Designing a helical minibinder for a tetratricopeptide repeat protein

A helical surface that mixes nonpolar side chains with charged and amide groups poses a chemical problem: a binder must cover the oily patches without stranding polar groups away from water or a partner. Here that surface belongs to a tetratricopeptide repeat protein from Paenactinomyces guangxiensis, and the binder has 72 residues and three helices.

Target sequence: MSLNVFLSRRVTSSILCRMLSNAKTCFQAALELEGNIQKKYLTIKTYTQSGLLYLKQNKMDLAQRTIEEAVRRGKKFHDDYRLVQALIGLGHCYLKQSKDLKGLKIFEEALELSKKHSFNLPMFDILLEITDICKRNNLPTYQKYVDDFQQAAIQLRKGGAG

Starting binder: NKKEKELDKIIKKLKKLEKLLEKIADMYKELKAVSKSDSKKREKIKKRLSKIIVKFITDLNKPLEEYFEVVS

Co-folded model of the target and the binder:
């Protein structure tokens, strides 16, 4: 990676973090004006992405709290697609903290929602994480999830998700 | 080069969003200062503030995604 690209990444990350920190007032205003906000469900995605940025910076507590807010909003607004994305993010928070079994529970919740709504691409991604956790922890459910993963891969190919 | 150009585009978008945040903060402060009995003025500010909040949230998601694509 060139020095210019490295410096540009650091500048961009710094601006992003400052903006997300300053965006708290915007999110509070959005909550107070909830009846007037037509696209409030997009805050679910914003909290998820913000939390993943904090996680990349090793700010574990901030990352987890931020993504938990995304989960809360996903449930509140009944946006199950964005809720699945938030739960995947929360699962990754637990994995980064070496809390594999907590992460597994979260990914299993995301899987059930994905199955309910036939969210095939999230289902495939979640099963990849679950099988890896089960293998590394020698869990008896490993083979069951491998079978589920193979079925999800077949469904993606049939759906033209290339 | 290509990654550097992409990061420059992201920075330009983020700087515009910082200006939008400043406007949101100012309008929110203005709303808090208006008497609760002056419902006409409060509703006018709320309507404008709601539009700017929607624009900020909408426009923020894309540069966040683009940043993760560049650094992944």
């Amino acid at each position: 990676m060139s020095l210019n690209v490295f410096l540009s990444r650091r500048v961009t990350s710094s601006i992003l973090c400052r903006m997300l920190s300053n965006a708290k007032t915007c999110f509070q205003a959005a909550l107070e004006l909830e009846g007037n906000i037509q696209k409030k469900y997009l805050t679910i995605k914003t909290y998820t992405q913000s939390g993943l940025l904090y996680l990349k910076q090793n700010k574990m507590d901030l990352a987890q709290r931020t993504i938990e807010e995304a989960v809360r909003r996903g449930k509140k607004f009944h946006d199950d697609y964005r809720l699945v994305q938030a739960l995947i993010g929360l699962g990754h928070c637990y994995l980064k903290q070496s809390k594999d079994l907590k992460g597994l529970k979260i990914f299993e919740e995301a899987l059930e929602l994905s199955k309910k709504h036939s969210f095939n691409l999230p289902m495939f991604d979640i099963l990849l994480e679950i099988t890896d956790i089960c293998k590394r922890n020698n869990l008896p459910t490993y083979q069951k999830y491998v079978d589920d993963f193979q079925q999800a891969a077949i469904q993606l190919r049939k759906g033209g998700a290339g | 080069n290509k990654k550097e150009k992409e990061l420059d585009k992201i920075i330009k978008k983020l700087k515009k969003l910082e200006k939008l945040l400043e406007k949101i903060a100012d309008m929110y402060k203005e709303l808090k200062a208006v008497s609760k009995s002056d419902s006409k003025k409060r509703e006018k500010i709320k309507k404008r503030l709601s539009k700017i909040i929607v624009k900020f949230i909408t426009d923020l998601n894309k540069p966040l995604e683009e940043y993760f694509e560049v650094v992944s």

Every structure and every effect on binding comes from a prediction model and its rating of the interface, not from measurement. Each variant is made from and compared with the template, the best design so far. Residues belong to the binder unless marked as the target's.

Problem. What does Ile57Val, in helix 2, do to the starting binder?

Solution. Predicted affinity falls sharply. Ile57 rests against target Leu42 and Thr43, whereas the valine variant has no reliable bound structure. Valine is one carbon smaller and may fail to fill this spot.

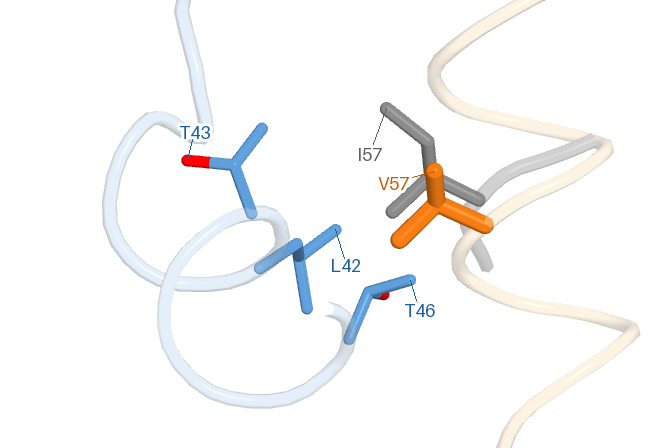
Ile57Val near target Leu42, Thr43 and Thr46, with the old side chain gray, the new one orange and target residues blue. Dashes in these pictures mark polar contacts in a single prediction; only those that persist from model to model count as bonds in the text.

Problem. How do Glu4Gln, Leu17Gln and Glu18Phe fare together in helix 1?

Solution. The variant is far inferior by the score and cannot be placed with confidence. In the template, Glu4 touches target Asn4, Leu17 and Glu18 meet target Met19, and Glu18 forms a salt bridge with target Arg18. Losing that charge pair or leucine's nonpolar surface could be responsible.

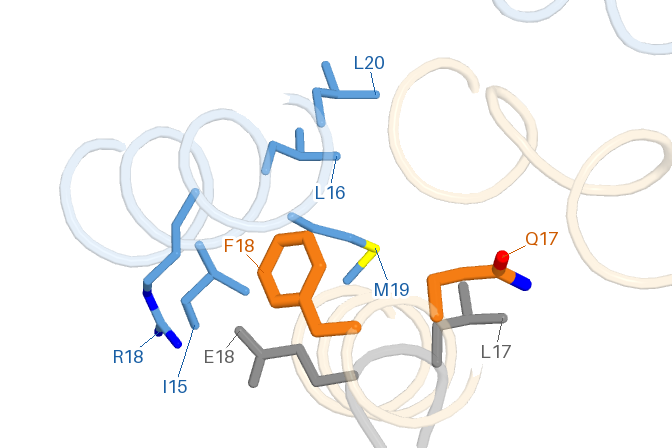
Glu18Phe and Leu17Gln overlaid on the earlier pose, near target Arg18 and Met19.

Problem. What follows from Leu17Phe and Leu31Val in helix 1, with Glu65Gln in helix 3?

Solution. Predicted affinity falls steeply, and the binding geometry becomes uncertain. Beforehand, Leu17 meets target Met19, Leu31 grazes target Leu33, and Glu65 pairs with target Lys45. Neutral glutamine cannot keep that salt bridge, although either change in size might also matter.

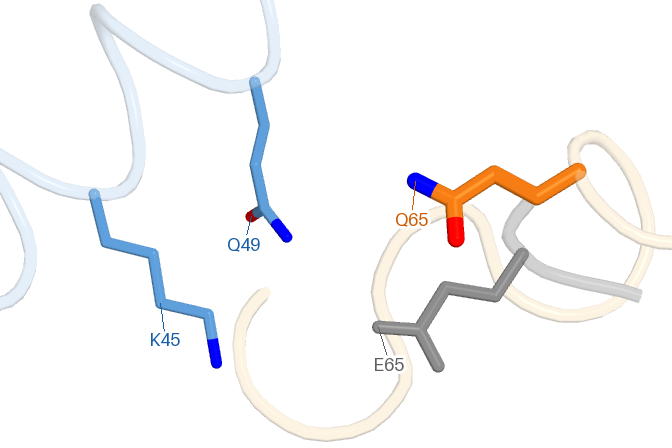
Glu65Gln beside target Lys45 and Gln49.

Problem. How does Phe68Leu, in helix 3, compare with the template?

Solution. It is about level by the score and is not kept. Leucine covers target Gln49, Leu52 and Leu53 as phenylalanine does, suggesting that this patch does not require an aromatic ring.

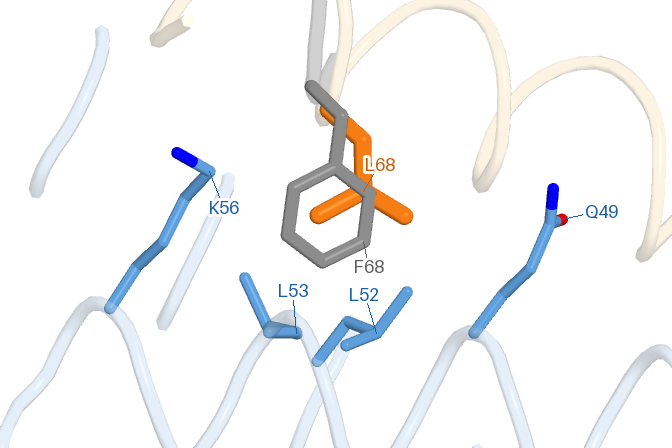
Phe68Leu with target Gln49, Leu52 and Leu53.

Problem. What happens with Glu43Met in helix 2, plus Glu65Ala and Phe68Tyr in helix 3?

Solution. Predicted affinity falls. Position 43 loses a faint contact with target Asn36, and Ala65 gives up the salt bridge to target Lys45. Tyr68 keeps target Leu52 and Leu53 but trades target Gln49 for Lys56. The missing charge pair is a plausible cause, though it is not tested alone.

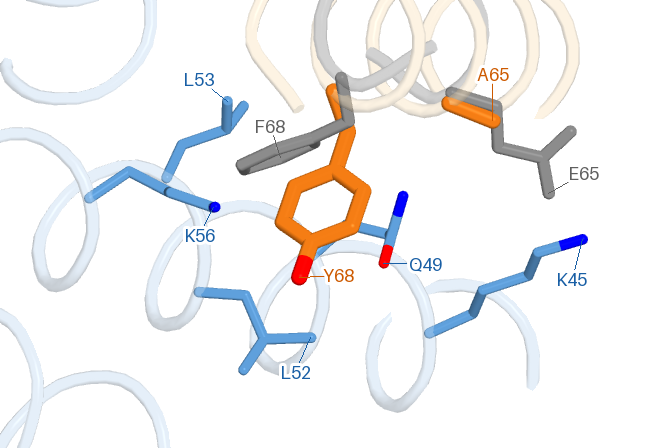
Phe68Tyr and Glu65Ala near target Lys45, Leu52, Leu53 and Lys56.

Problem. What is the effect of Phe56Trp in helix 2?

Solution. This variant is inferior by the score. Phenylalanine lies against target Ala23 and Cys26, while tryptophan meets target Cys26 and Thr46. Far away, Leu7 lets go of target Ser8, Arg9 and Thr12, so the larger ring may disturb how the binder sits.

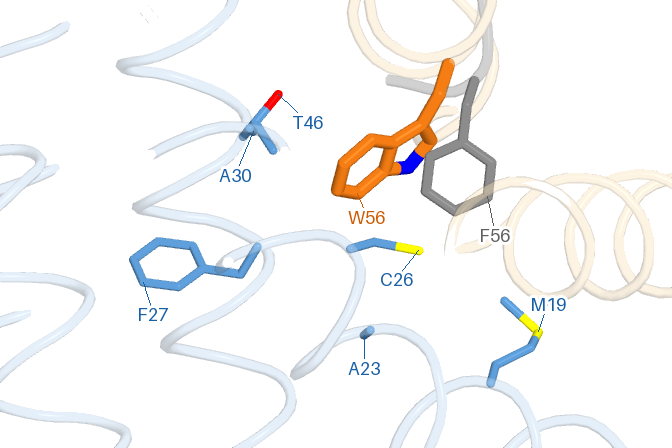
Phe56Trp among target Ala23, Cys26, Phe27 and Thr46.

Problem. How does the binder respond to Leu14Gly in helix 1?

Solution. Predicted affinity falls a long way, leaving no dependable model of the complex. Leu14 nestles among target Ile15, Leu16 and Met19. Glycine removes that side chain and also makes the backbone more flexible, which may destabilize the helix.

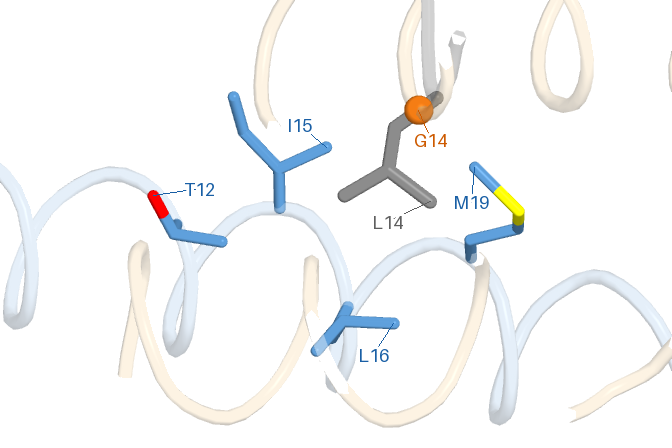
Leu14Gly overlaid on the earlier pose, near target Ile15, Leu16 and Met19.

Problem. What comes of Lys3Arg and Leu21Tyr in helix 1, with Leu60His in the loop after helix 2?

Solution. By the score, the combination is inferior. Position 3 loses target Val5, while Tyr21 keeps leucine's partners and adds target Cys26. His60 meets target Gln49, replacing light contacts with target Met19, Leu20 and Thr46. Polar rings may suit these places less well than leucine, but their effects cannot be separated.

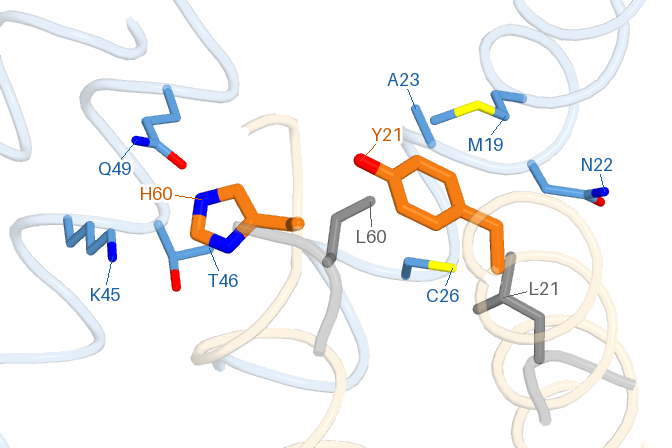
Leu21Tyr and Leu60His near target Met19, Cys26, Thr46 and Gln49.

Problem. What does Asp8Ser do in helix 1?

Solution. Predicted affinity is essentially unchanged, and the template stays. Neither side chain makes a lasting contact with the target, which probably explains why the charge is dispensable.

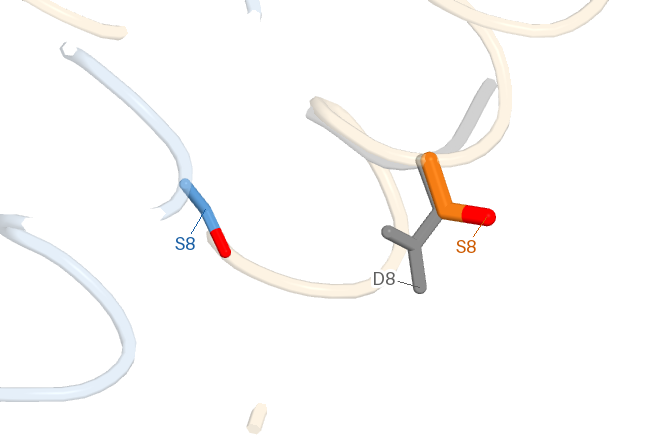
Asp8Ser in the binder, shown with the target's Ser8.

Problem. How do Ile10Met, Ile11Arg and Leu14Ala fare together in helix 1?

Solution. Predicted affinity rises greatly, and this variant becomes the template. The old side chains collectively cover target Thr12, Ile15, Leu16 and Met19, yet the new ones make no persistent contact. The binder shifts: Leu7 leaves the target, Leu21 gains target Cys26, Ala25 meets target Asn22, and Tyr28 hydrogen bonds to target Gln28.

The gain seems to come from this new seating, and no single replacement can take the credit. Alanine favors helices, which may explain why shortening position 14 is tolerated here but not with glycine.

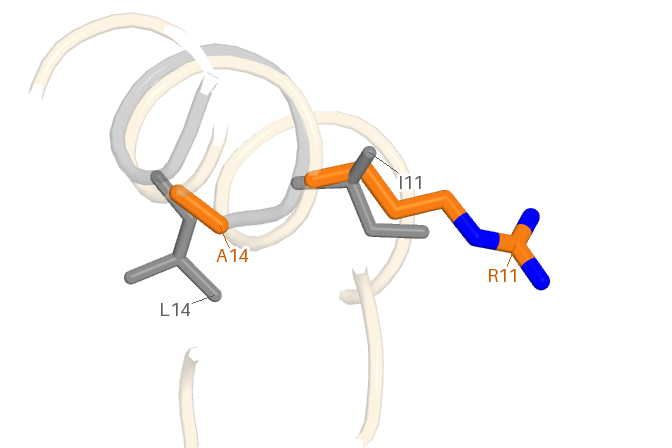
Leu14Ala and Ile11Arg, with the old binder overlaid on the new pose.

Problem. What happens when this template receives Arg11Thr in helix 1?

Solution. The result is far inferior by the score. Neither residue holds onto the target, so local contacts do not explain it. Elsewhere, Val54, Leu64 and Val71 lose target Lys39, Phe27 and Met19, respectively, while Glu69 gains a salt bridge to target Lys56. Threonine's weaker preference for helices might contribute.

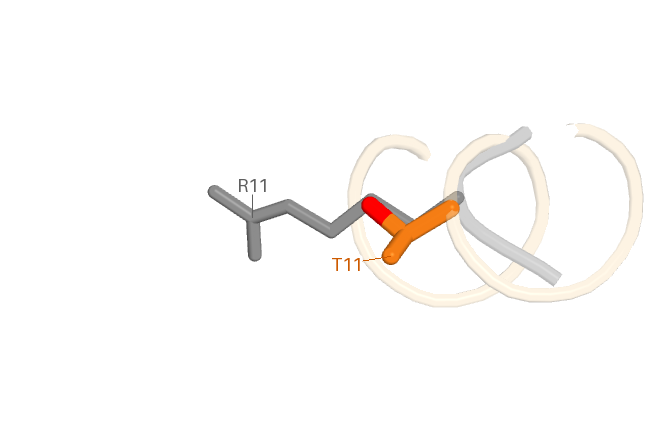
Arg11Thr, with the old binder overlaid on the new pose.

Problem. What is the effect of Leu7Phe in helix 1?

Solution. Predicted affinity holds about steady, and leucine stays. Neither side chain engages the target in this pose, so the added ring presumably has nothing to cover.

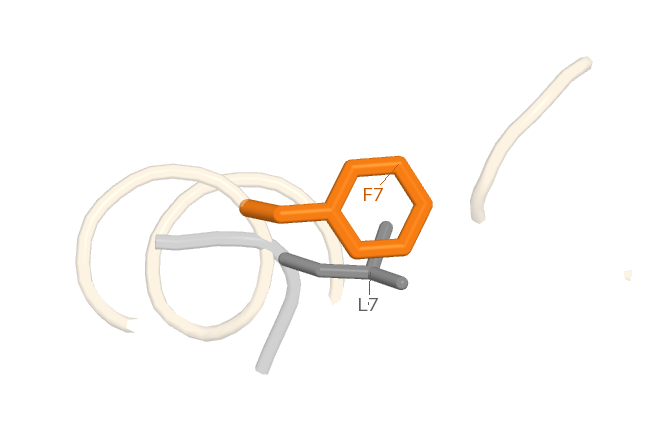
A close view of Leu7Phe.

Problem. How does Asn61Gln, in the loop between helices 2 and 3, compare?

Solution. Predicted affinity falls severely, and no trustworthy pose emerges. Asn61 only brushes target Lys45, too little to explain the loss. Asparagine adopts some turn conformations more readily than glutamine, so the loop's shape may depend on it.

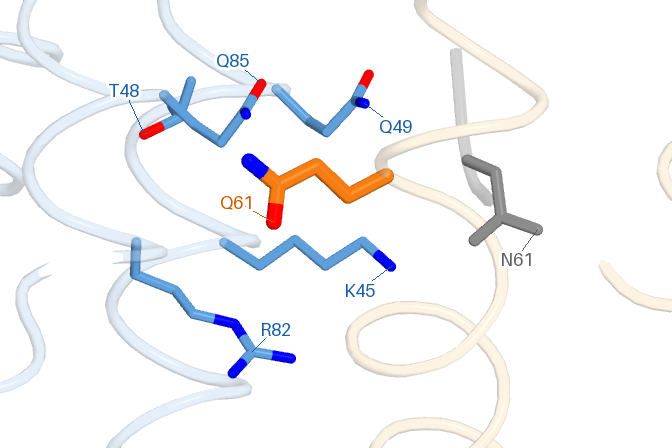
Asn61Gln overlaid on the earlier pose, near target Lys45, Thr48 and Gln49.

Problem. What does Ile57Leu do in helix 2?

Solution. It is superior by the score and joins the template. Leu57 keeps the contact with target Leu42 and the backbone hydrogen bond to target Lys45, but no longer packs against that lysine. Glu69 gains a salt bridge to target Lys56, while Thr58 and Leu60 lose links to target Lys45 and Phe27, respectively. Unlike valine, leucine preserves isoleucine's size, and its different branching may fit the helix or the site better.

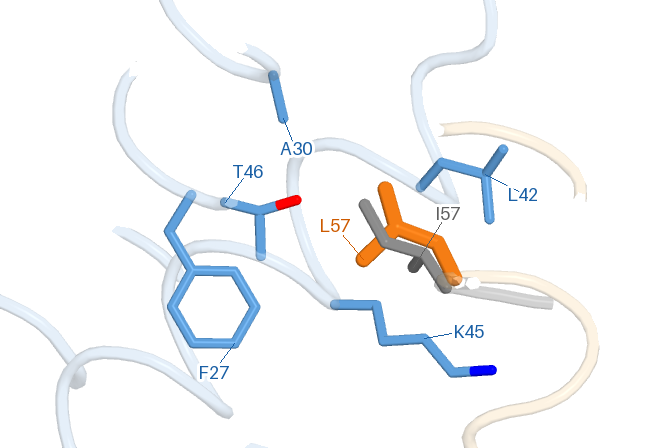
Ile57Leu among target Phe27, Leu42, Lys45 and Thr46.

Problem. What follows from Glu18Asp, Leu49Ala and Phe68Tyr, one in each helix?

Solution. There is a large fall in predicted affinity, with no convincing bound arrangement. In the template, Glu18 touches target Met19, Leu49 covers target Leu33, and Phe68 now lies on target Leu16, Met19 and Leu20. Shortening the first two side chains or bringing a hydroxyl to that oily patch could each be costly.

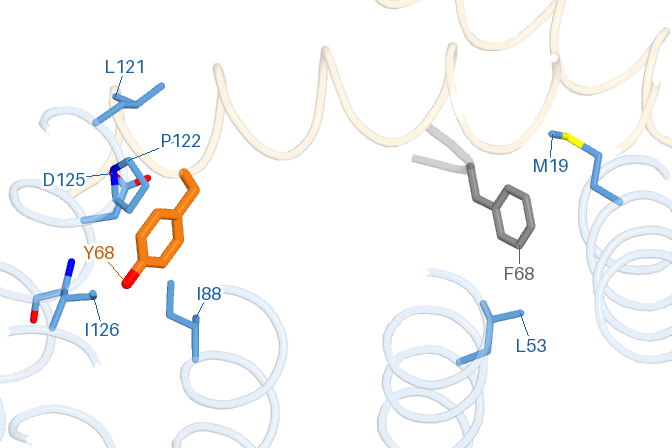
Phe68Tyr overlaid on the earlier pose, with target residues including Met19 and Leu53.

Problem. How do Leu21Gln, Ala25Met and Tyr28Phe fare in helix 1?

Solution. Together they are much inferior by the score. Gln21 gains a hydrogen bond to target Thr25 but loses target Ala23. Met25 grazes target Thr25, whereas alanine sits on target Asn22. Phe28 lacks the hydroxyl for hydrogen bonds to target Gln28 and Glu32. The binder shifts and Val54 leaves target Ile37 and Lys39, suggesting that this face of helix 1 helps position helix 2.

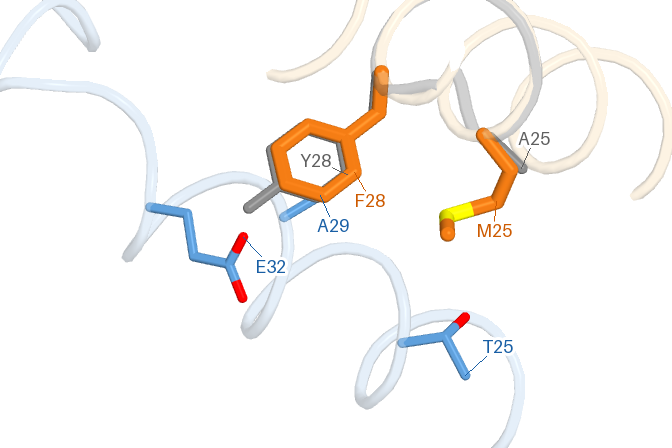
Tyr28Phe and Ala25Met near target Thr25, Ala29 and Glu32, with the old binder overlaid on the new pose.

Problem. What happens with Glu18Pro in helix 1?

Solution. Predicted affinity falls. Proline still touches target Met19, but Leu21 loses target Asn22 and Tyr28 loses its hydrogen bond to target Gln28. Lacking a backbone amide hydrogen, proline may distort the helix that carries them.

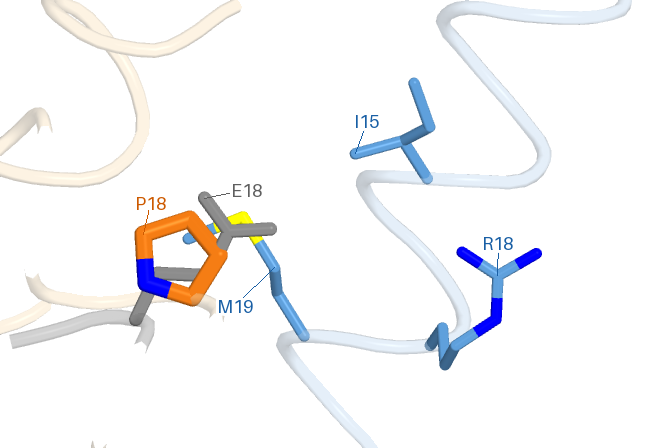
Glu18Pro beside target Ile15, Arg18 and Met19.

Problem. What does Glu43Arg do in helix 2?

Solution. The variant is comparable by the score and is not adopted. Glutamate only skims target Asn36, and arginine finds no regular partner. The bridge from Glu69 to target Lys56 also disappears, suggesting that it contributes little.

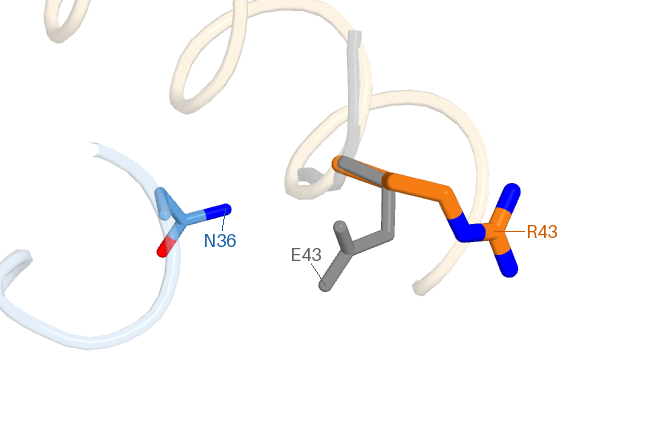
Glu43Arg near target Asn36.

The best design carries Ile10Met, Ile11Arg, Leu14Ala and Ile57Leu. Its interface is modelled with confidence, and its predicted affinity is far above that of the starting binder.

Final binder: NKKEKELDKMRKKAKKLEKLLEKIADMYKELKAVSKSDSKKREKIKKRLSKIIVKFLTDLNKPLEEYFEVVS

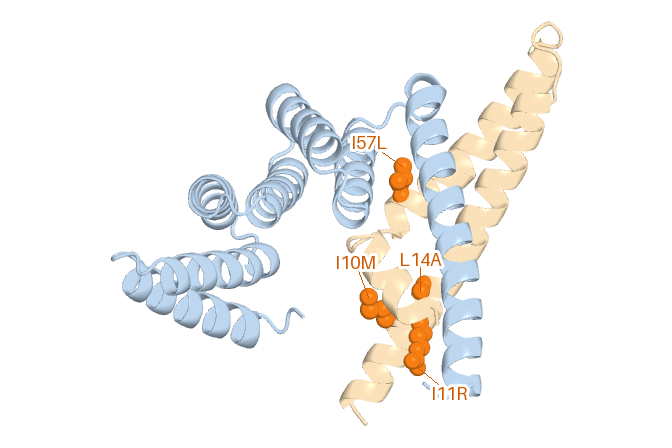
The final complex, with the target pale blue, the binder pale orange and side chains that differ from the start as orange spheres.

The predictions favor a nonpolar face spread over all three helices. Leu21, Ile24 and Phe56 gather around target Cys26. Aliphatic side chains at 49, 53, 54 and 57 cover target Ala29, Ala30, Leu33, Ile37 and Leu42, with leucine preferred at 57. Leu64 meets target Phe27, and Phe68 covers target Leu16, Met19 and Leu20. Polar links complete the interface: Tyr28 bonds to target Gln28 and Glu32, Lys32 pairs with target Glu32, and the loop makes backbone hydrogen bonds with target Lys45 and Gln49. Many of these roles rest on modelled contacts or combined replacements only.

The predictions also favor keeping Met10, Arg11 and Ala14 together, a small residue at 25 and asparagine at 61, while positions 7 and 43 tolerate the replacements tried. They argue against glycine at 14, proline at 18, threonine at 11 and glutamine at 61 and, at least in the starting pose, against valine at 57 or tryptophan at 56.